# Redesigning an antibody Fv against a Mycobacteroides glutaredoxin family protein

The target was a glutaredoxin family protein from Mycobacteroides.

Target sequence: MSDIVIYTSLVCHRCRAVKWHLDKLGVEYKEVRADLDAEARDLLLVKGYREVPVTRIGEEWIDGYRPDDLGAAVAALKGAA

Starting Fv, with heavy (HC) and light (LC) chains each numbered sequentially: VH: QVQLVQSGAEVKKPGSSVKVSCKASGGTLRNSPVSWVRQAPGQGLEWMGWIISRSGLANYAQKFQGRVIITADESSNTAYMELNSLKSEDTAVYYCAKSKELTFSEGDPADDDGLEIWGQGTMVTVSS VL: DIVLTQTPLSLPVSLGDQASISCRSSQSLLYSNGNTYLHWYLQKPGQSPKLLIYKASNRASGVPDRFSGSGSGTDFTLKISRVEAEDLGVYFCSQNLQANIITFGAGTKLELK

Modelled complex:
């Protein structure tokens, strides 16, 4: 299981913003297209999310474009390793 | 037009389990969340949890976590709710209810319009 | 947990009256997508609940236009312009701001004087 997963859709500028920020942080991540993967869609709904982007970093789930939260979660993941 | 038909009334002893079925006709449950809601005599409505049939993913209200198991059988178009370790306080009518079909499309994210279709209810009586 | 408080718990009416039922949420039900996740159900005596109003103000299919929902944020109202005998029963508000959690108000019983 990848340590960092971003859930996205095809037309999603906030998704692009999150990916750009993760690239800037220098981390590897897996992208899952929730508009093409019904099981990913179902997972997001069971977790309580209605929109993309949603980013899982380790065990933390971050909805939307939240660069400070993204950075903090990445730092915490690296510190735990 | 989708209809939900539930299994018949049950009388149970404390400590036993009950499993109520909810069969859909006139459409599929595959992509629609199904919730279970109960109502004790003279009381209000209490949500227990839900399932998405196609994925088998379920979520439960905290009060019922560990006692309730919600499942679905896609081939029979049927959802199930099992409640274990029954107490007299579990005496209630148990309803299944479905939300609209889920979609996750660009520009129009998956959404719901509440619990649009309800089963007829199943009375479960737990008596010592 | 989000708590919904309904008032009144019992509403005696005469047929033809206007009726008004309140639901107050412990927190805003407005989601970042602009939708308000507050719904109304009617449970007639001896029947299953039926959806009346979804997302605060939208009538469900087949619901007469004498029913209207209004409100935003934390305060919501269901109005019946002219109560008919078929409208008697218990009205519940419900919320699912988070997609995976549903809670209900305690109900308001609409009954004849």
């Amino acid at each position: 299981m990848s340590d960092i997963v971003i859930y996205t859709s095809l037309v999603c500028h906030r998704c692009r913003a999150v990916k750009w920020h993760l690239d800037k942080l220098g981390v590897e991540y897996k992208e899952v297209r929730a508009d093409l993967d019904a099981e990913a869609r179902d997972l997001l709904l069971v977790k309580g999310y209605r929109e993309v982007p949603v980013t899982r970093i380790g065990e933390e789930w971050i909805d939307g474009y939240r660069p400070d939260d993204l950075g903090a979660a990445v730092a915490a993941l690296k510190g735990a390793a | 037009q989708v209809q939900l038909v539930q299994s018949g009334a049950e009388v149970k002893k404390p400590g036993s389990s009950v499993k109520v079925s909810c069969k859909a006709s006139g459409g599929t449950l595959r992509n629609s969340p199904v919730s279970w809601v109960r109502q004790a005599p003279g009381q209000g409505l209490e949500w227990m949890g839900w399932i998405i049939s196609r994925s088998g993913l379920a979520n439960y209200a905290q009060k019922f976590q560990g006692r309730v198991i919600i499942t679905a059988d896609e081939s029979s178009n049927t959802a199930y709710m099992e409640l274990n370790s029954l107490k007299s306080e579990d005496t209630a009518v148990y309803y299944c209810a479905k939300s609209k079909e889920l979609t996750f499309s660009e520009g129009d994210p998956a959404d719901d319009d509440g619990l649009e279709i309800w089963g007829q209810g199943t009375m479960v009586t737990v008596s010592s | 947990d989000i708590v919904l408080t309904q008032t009144p718990l019992s509403l005696p009416v005469s047929l033809g009256d206007q009726a008004s039922i309140s639901c107050r949420s412990s927190q805003s039900l407005l989601y970042s997508n602009g939708n308000t996740y507050l719904h109304w159900y009617l449970q007639k005596p001896g029947q299953s609940p039926k959806l009346l109003i979804y997302k605060a103000s939208n009538r469900a299919s087949g619901v007469p236009d004498r029913f209207s929902g209004s409100g935003s944020g934390t305060d919501f109202t269901l109005k019946i312009s002219r109560v008919e005998a078929e409208d008697l029963g218990v009205y519940f508000c419900s919320q699912n701001l988070q997609a995976n959690i549903i809670t209900f108000g305690a109900g308001t019983k609409l009954e004849l004087k």

All structures were predicted, and the effect of each replacement was inferred from the modelled interface rather than measured.

## Round 1: HC S to R at position 55 and A to D at 58; LC S to F at 32 and N to S at 100

Three of these four replacements changed hydrogen-bonding residues: HC S55 bonded to target D42, LC S32 to target E51, and LC N100 to the backbone of target V46. HC A58 only grazed V46.

Predicted affinity fell sharply, and the variant could not be placed reliably. Disturbing three polar contacts together may have been too much, though no single replacement could be blamed.

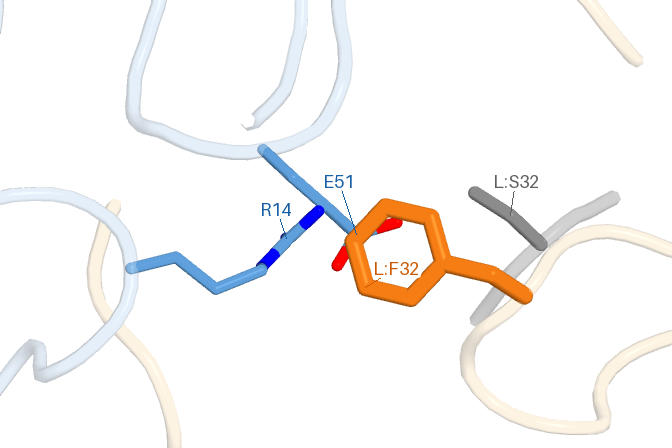
LC S to F at position 32, overlaid on the parent pose near target R14 and E51, with the old side chain gray, the new one orange and target residues blue. These views use one predicted model apiece and draw its polar contacts as dashes; only those that persist from model to model count as bonds in the text.

## Round 2: HC R to I at position 54, S to A at 55 and L to D at 102

HC R54 formed a salt bridge with target D42, beside the hydrogen bond from HC S55. HC L102 lay against target R41 and L45.

This variant scored far below the parent sequence, with no dependable binding pose. Plausibly, D42 had lost both polar partners while a carboxylate had arrived beside hydrophobic L45.

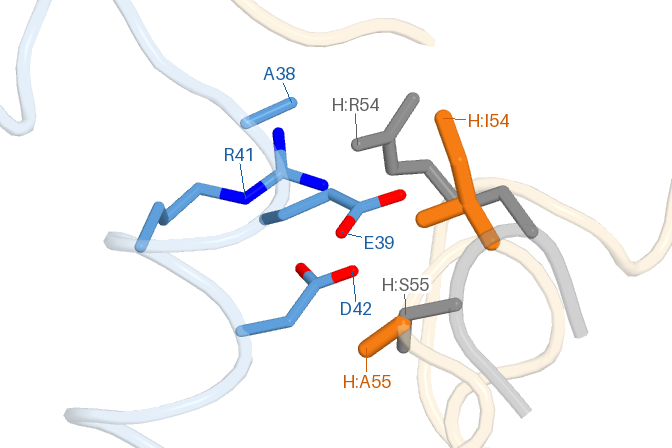
HC replacements at 54 and 55, overlaid on the parent pose by target A38, E39, R41 and D42.

## Round 3: LC L to I at position 97

LC L97, in CDR-L3, hydrogen-bonded to target R50 through its backbone. With isoleucine there, computed binding held steady. The bond survived, as suits a contact made by the main chain.

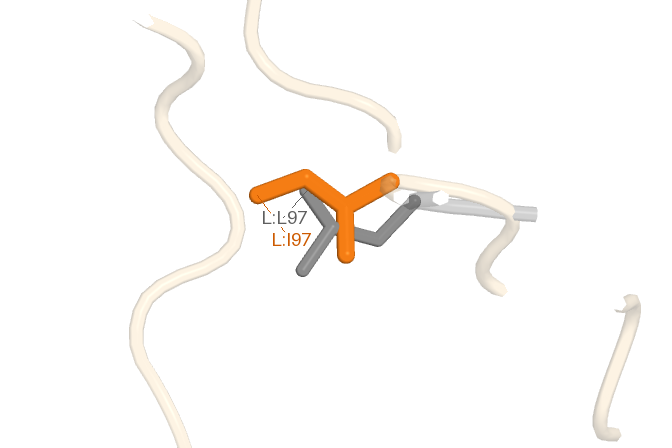
LC L to I at position 97, with no target residue near enough to draw.

## Round 4: HC P to L at position 109

HC P109, in CDR-H3, touched only target E51. With leucine in its place the modelled interface improved, and the variant became the parent sequence.

HC L109 reached target R41 and L44 on the helix and R50, E51 and V52 in the following loop. Backbone hydrogen bonds formed from HC L109 to R50 and from HC G107 to V52, although HC L102 left target L45. Leucine offers a longer nonpolar side chain and the amide hydrogen that proline lacks, and both probably helped seat the loop.

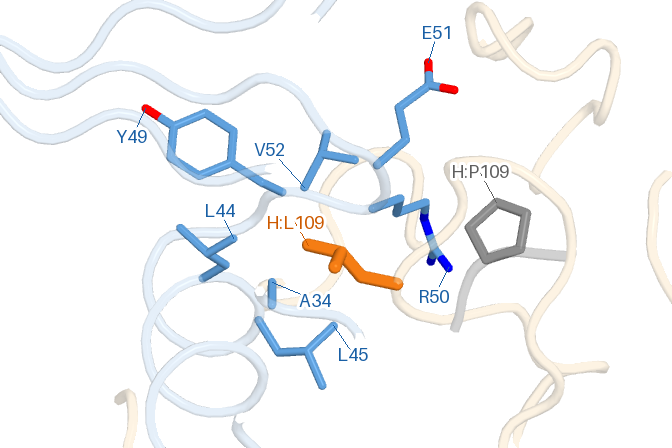
HC P to L at position 109 among target L44, L45, Y49, R50, E51 and V52.

## Round 5: LC Y to W at position 37

LC Y37 rested against target R50. Tryptophan scored level with the parent sequence and was not kept. It made the same contact, suggesting that either aromatic ring could accommodate the arginine.

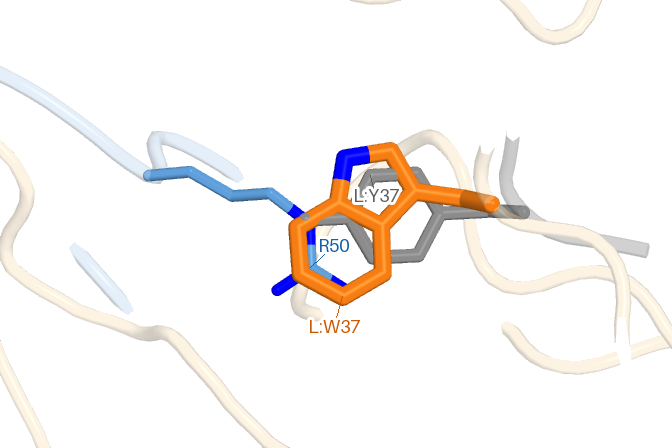
LC Y to W at position 37 beside target R50.

## Round 6: HC R to L at position 54 and S to G at 55; LC Y to H at 37

These replacements changed the two HC residues bonded to target D42 and the LC ring against target R50.

Computed binding went down steeply, and no trustworthy pose emerged. As in round 2, stripping D42 of its polar partners was a likely cause, though the histidine may have contributed.

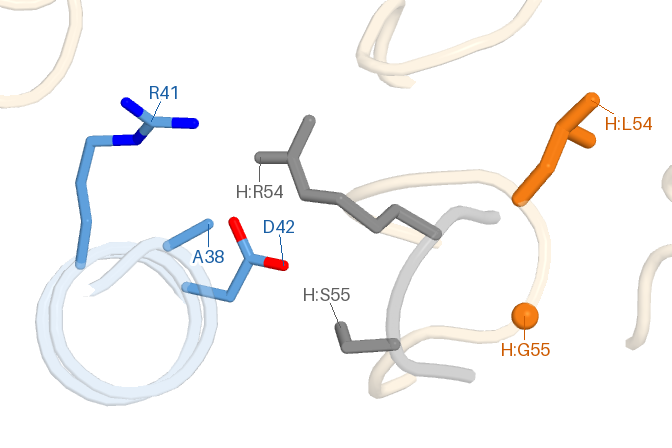
HC replacements at 54 and 55, overlaid on the parent pose near target A38, R41 and D42.

## Round 7: HC I to Y at position 52

HC I52, in CDR-H2, packed against target D42. Tyrosine made the modelled interface deteriorate badly.

The ring touched more of the helix, adding target L45 and V46, but LC N100 lost a hydrogen bond to the backbone of target K47. I suspect the bulkier residue disturbed a close fit; extra contacts did not mean a better interface.

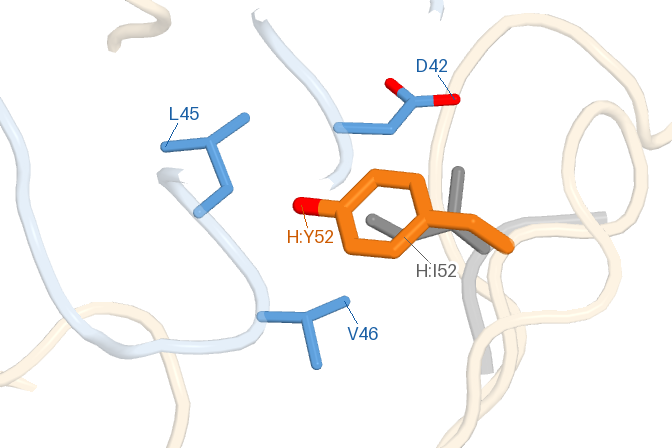
HC I to Y at position 52 against target D42, L45 and V46.

## Round 8: HC G to D at position 107 and A to P at 110; LC N to I at 96

HC G107 and LC N96 made backbone hydrogen bonds to target V52 and R50, respectively, while HC A110 touched target L45. Predicted affinity fell with the three replacements.

Both bonds persisted, but HC P110 contacted target R41 instead, and HC L109 lost R41 and V52. The salt bridge to R50 passed from HC D112 to HC D111. CDR-H3 seemed to have shifted, perhaps loosening the leucine's fit.

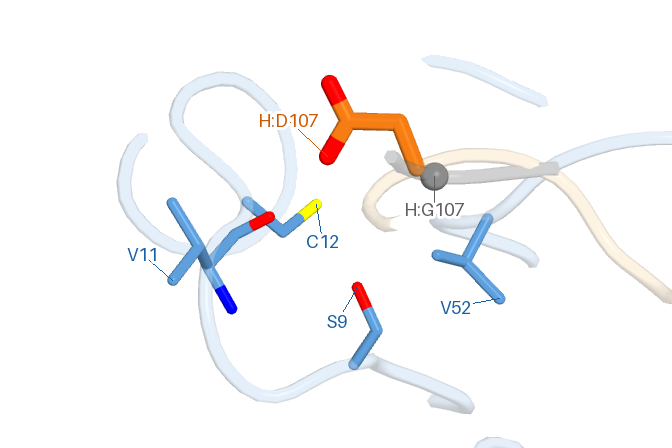
HC G to D at position 107 near target S9, V11, C12 and V52.

## Round 9: HC D to E at position 108

HC D108 sat near the like charge of target E51. Glutamate left predicted affinity essentially unchanged and was not retained. It only brushed target R50 and E51, so the longer acid apparently found nothing useful.

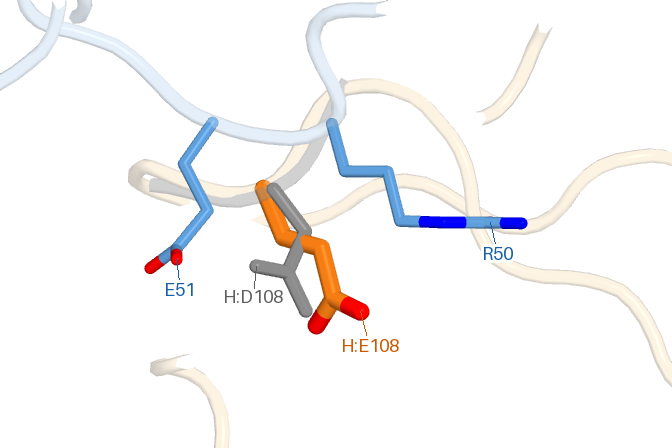
HC D to E at position 108 near target R50 and E51.

## Round 10: LC L to T at position 97

LC L97 still contributed its backbone bond to target R50. Threonine scored about the same as the parent sequence, which stood. The bond again remained, reinforcing the impression that this side chain mattered little.

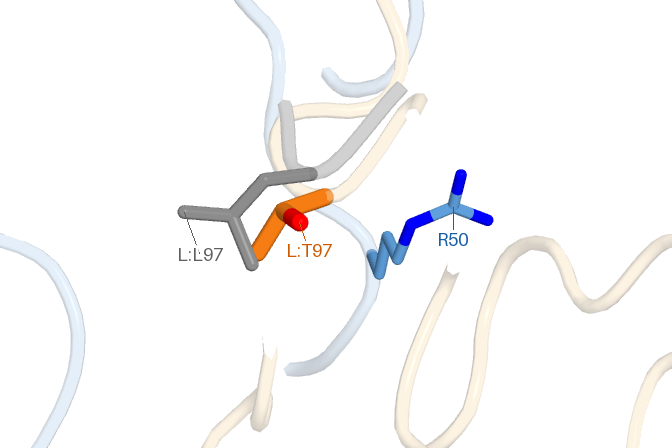
LC L to T at position 97 with target R50.

## Round 11: LC Y to V at position 31

LC Y31, in CDR-L1, lay against target R50 and E51 and hydrogen-bonded to the R50 backbone. With valine, computed binding barely moved, and the parent sequence stayed.

Valine kept the packing without the bond, while HC D108 gained a salt bridge to R50. That may have compensated; either way, the tyrosine looked dispensable.

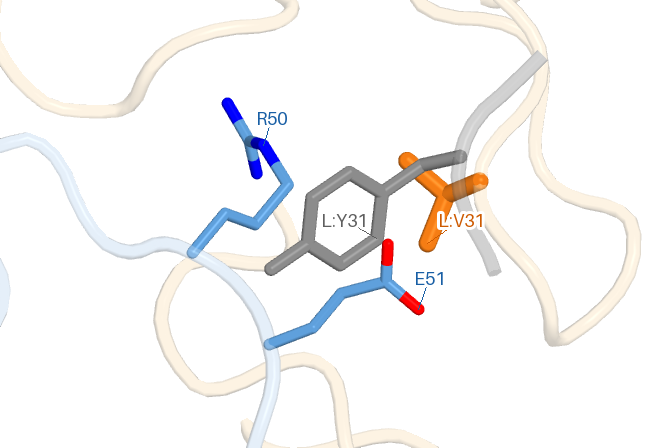
LC Y to V at position 31 by target R50 and E51, with the old binder overlaid on the new pose.

## Round 12: HC L to M at position 57 and D to F at 111; LC N to L at 96

HC L57 packed against target D42 and V46, HC D111 skimmed target R50, and LC N96 bonded to R50 through its backbone. The variant scored below the parent sequence.

HC M57 added target L43, HC F111 found no stable partner, and LC L96 kept the backbone bond. HC F104 lost target R41, and LC N100 lost its bond to target K47. These losses might explain the decline, but could not be assigned to one replacement.

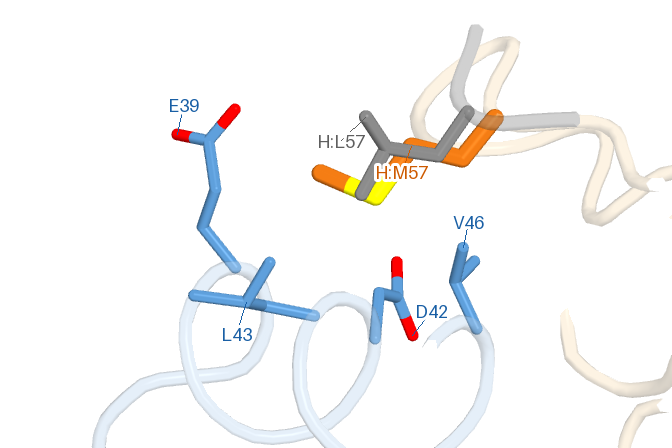
HC L to M at position 57 near target E39, D42, L43 and V46.

## Round 13: HC R to H at position 54

Besides its salt bridge to target D42, HC R54 touched target A38 and lay near positively charged target R41. Histidine left the modelled interface about as good as before and was not adopted.

It hydrogen-bonded to D42, suggesting that a polar partner could serve without a full salt bridge.

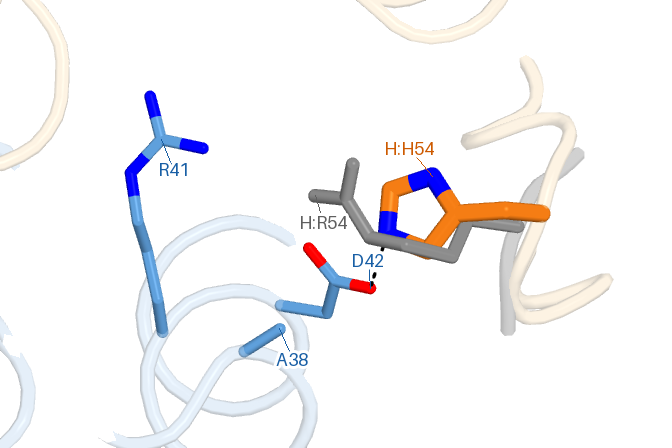
HC R to H at position 54 beside target A38, R41 and D42.

## Round 14: HC P to L at position 33 and D to T at 113; LC Y to S at 31 and T to S at 36

Of these four residues, only LC Y31 consistently touched the target, at R50 and E51. Predicted affinity rose, and all four replacements entered the parent sequence.

LC S31 hydrogen-bonded to E51, while the other three still made no steady contact. Elsewhere, HC N31 bonded to target R41, HC N59 bonded to the target V46 backbone and HC I52 reached target L45, though CDR-H3 lost contacts with R41, V11 and V52. The loops may have settled differently, but the contacts did not single out a cause.

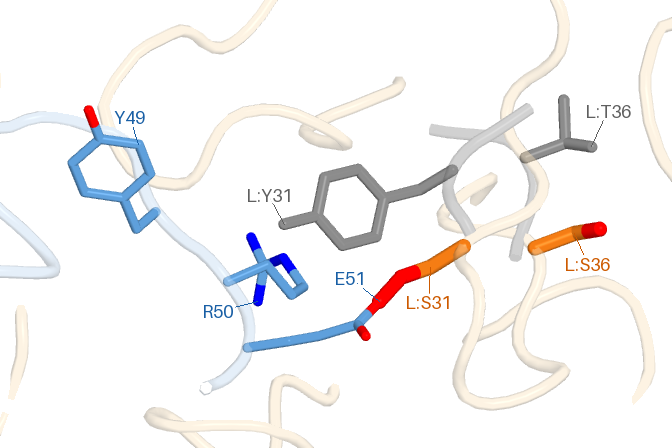
LC replacements at 31 and 36 near target Y49, R50 and E51.

## Round 15: HC G to A at position 107, D to I at 108 and D to Q at 111

In the current parent sequence, HC G107 only grazed target R50 and E51, HC D108 formed a salt bridge with R50, and HC D111 had no regular partner. Computed binding went up, and the three replacements were carried forward.

HC A107 packed against target C12 and restored the backbone bond to V52. HC I108 scarcely touched the target, and HC Q111 remained free. HC F104 gained target A34 and R41, and HC E106 bonded through its backbone to target S9. Better seating of CDR-H3 probably outweighed losing the salt bridge and the bonds from HC N59 and LC S31, though no replacement was tested alone.

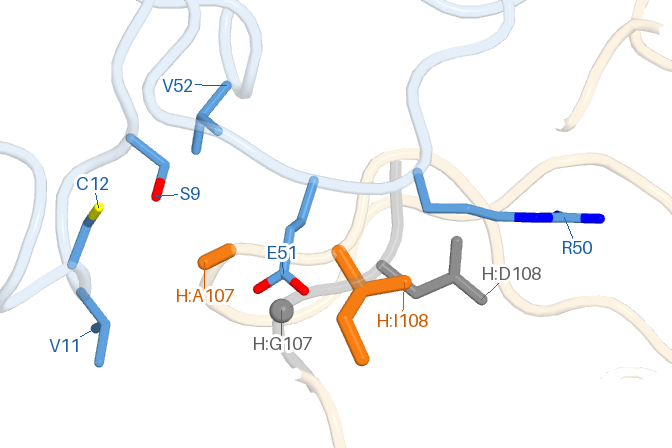
HC replacements at 107 and 108 near target S9, V11, C12, R50, E51 and V52.

## Round 16: HC R to Y at position 54

HC R54 still paired with target D42 and touched A38. With tyrosine, predicted affinity fell dramatically, so the arginine stayed.

The ring packed against and hydrogen-bonded to target R41 instead, and HC L102 lost its backbone bond to that residue. Unlike histidine, tyrosine did not engage D42, which likely accounted for part of the difference.

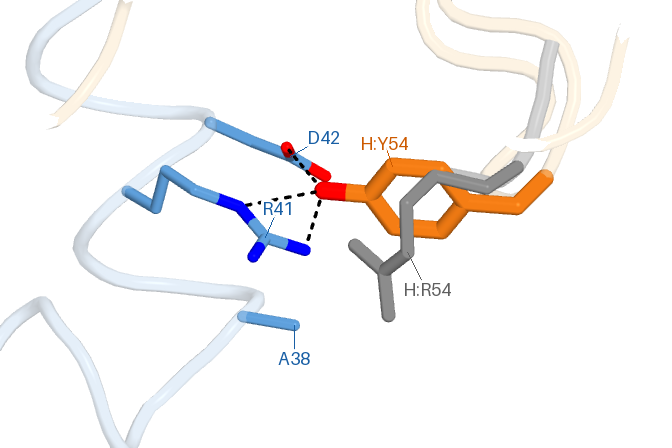
HC R to Y at position 54 by target A38, R41 and D42, with the old binder overlaid on the new pose.

## What the target wanted

The best design came from round 15 and included the replacements from rounds 4 and 14. It scored far above the starting Fv, with a confidently predicted interface.

Final sequence: VH: QVQLVQSGAEVKKPGSSVKVSCKASGGTLRNSLVSWVRQAPGQGLEWMGWIISRSGLANYAQKFQGRVIITADESSNTAYMELNSLKSEDTAVYYCAKSKELTFSEAILAQDTGLEIWGQGTMVTVSS VL: DIVLTQTPLSLPVSLGDQASISCRSSQSLLSSNGNSYLHWYLQKPGQSPKLLIYKASNRASGVPDRFSGSGSGTDFTLKISRVEAEDLGVYFCSQNLQANIITFGAGTKLELK

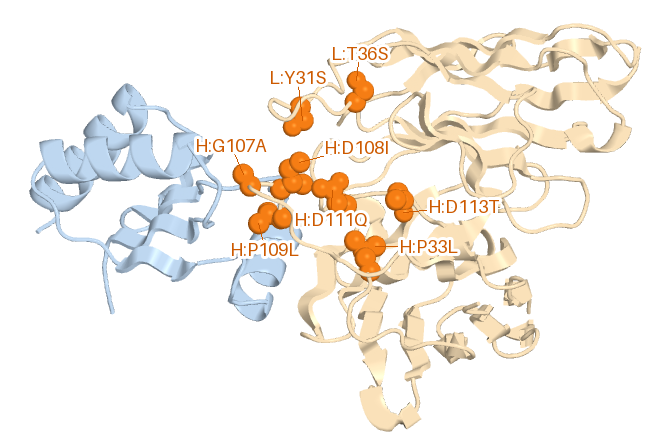
The final complex, with the target pale blue, the binder pale orange and side chains that differ from the start as orange spheres.

Along the target helix, the predictions favored polar partners for D42: arginine or histidine at HC 54, beside serine at HC 55. Every variant replacing that serine lost its pose, although it was never changed alone. HC W50, I52 and L57 supplied nonpolar cover around target L45 and V46.

In CDR-H3, leucine at HC 109, spanning the helix and the R50 loop, gave the only predicted gain traceable to one replacement. Hydrophobic HC F104 and small HC A107 extended the contact toward target S9, C12 and V52.

Target R50 was held by acidic HC D112, an aromatic ring at LC 37 and backbone bonds from LC 96 and 97. Polar LC S32 met target E51, and LC N100 bonded to the target V46 and K47 backbone. LC 31 and 97 tolerated varied side chains, and HC 108 and 111 did not need to be acidic.

The predictions argued against tyrosine at HC 52 or 54 and against leaving target D42 without polar partners. Less certainly, since these came only in combination, they disfavored proline at HC 110 and aliphatic residues at LC 96.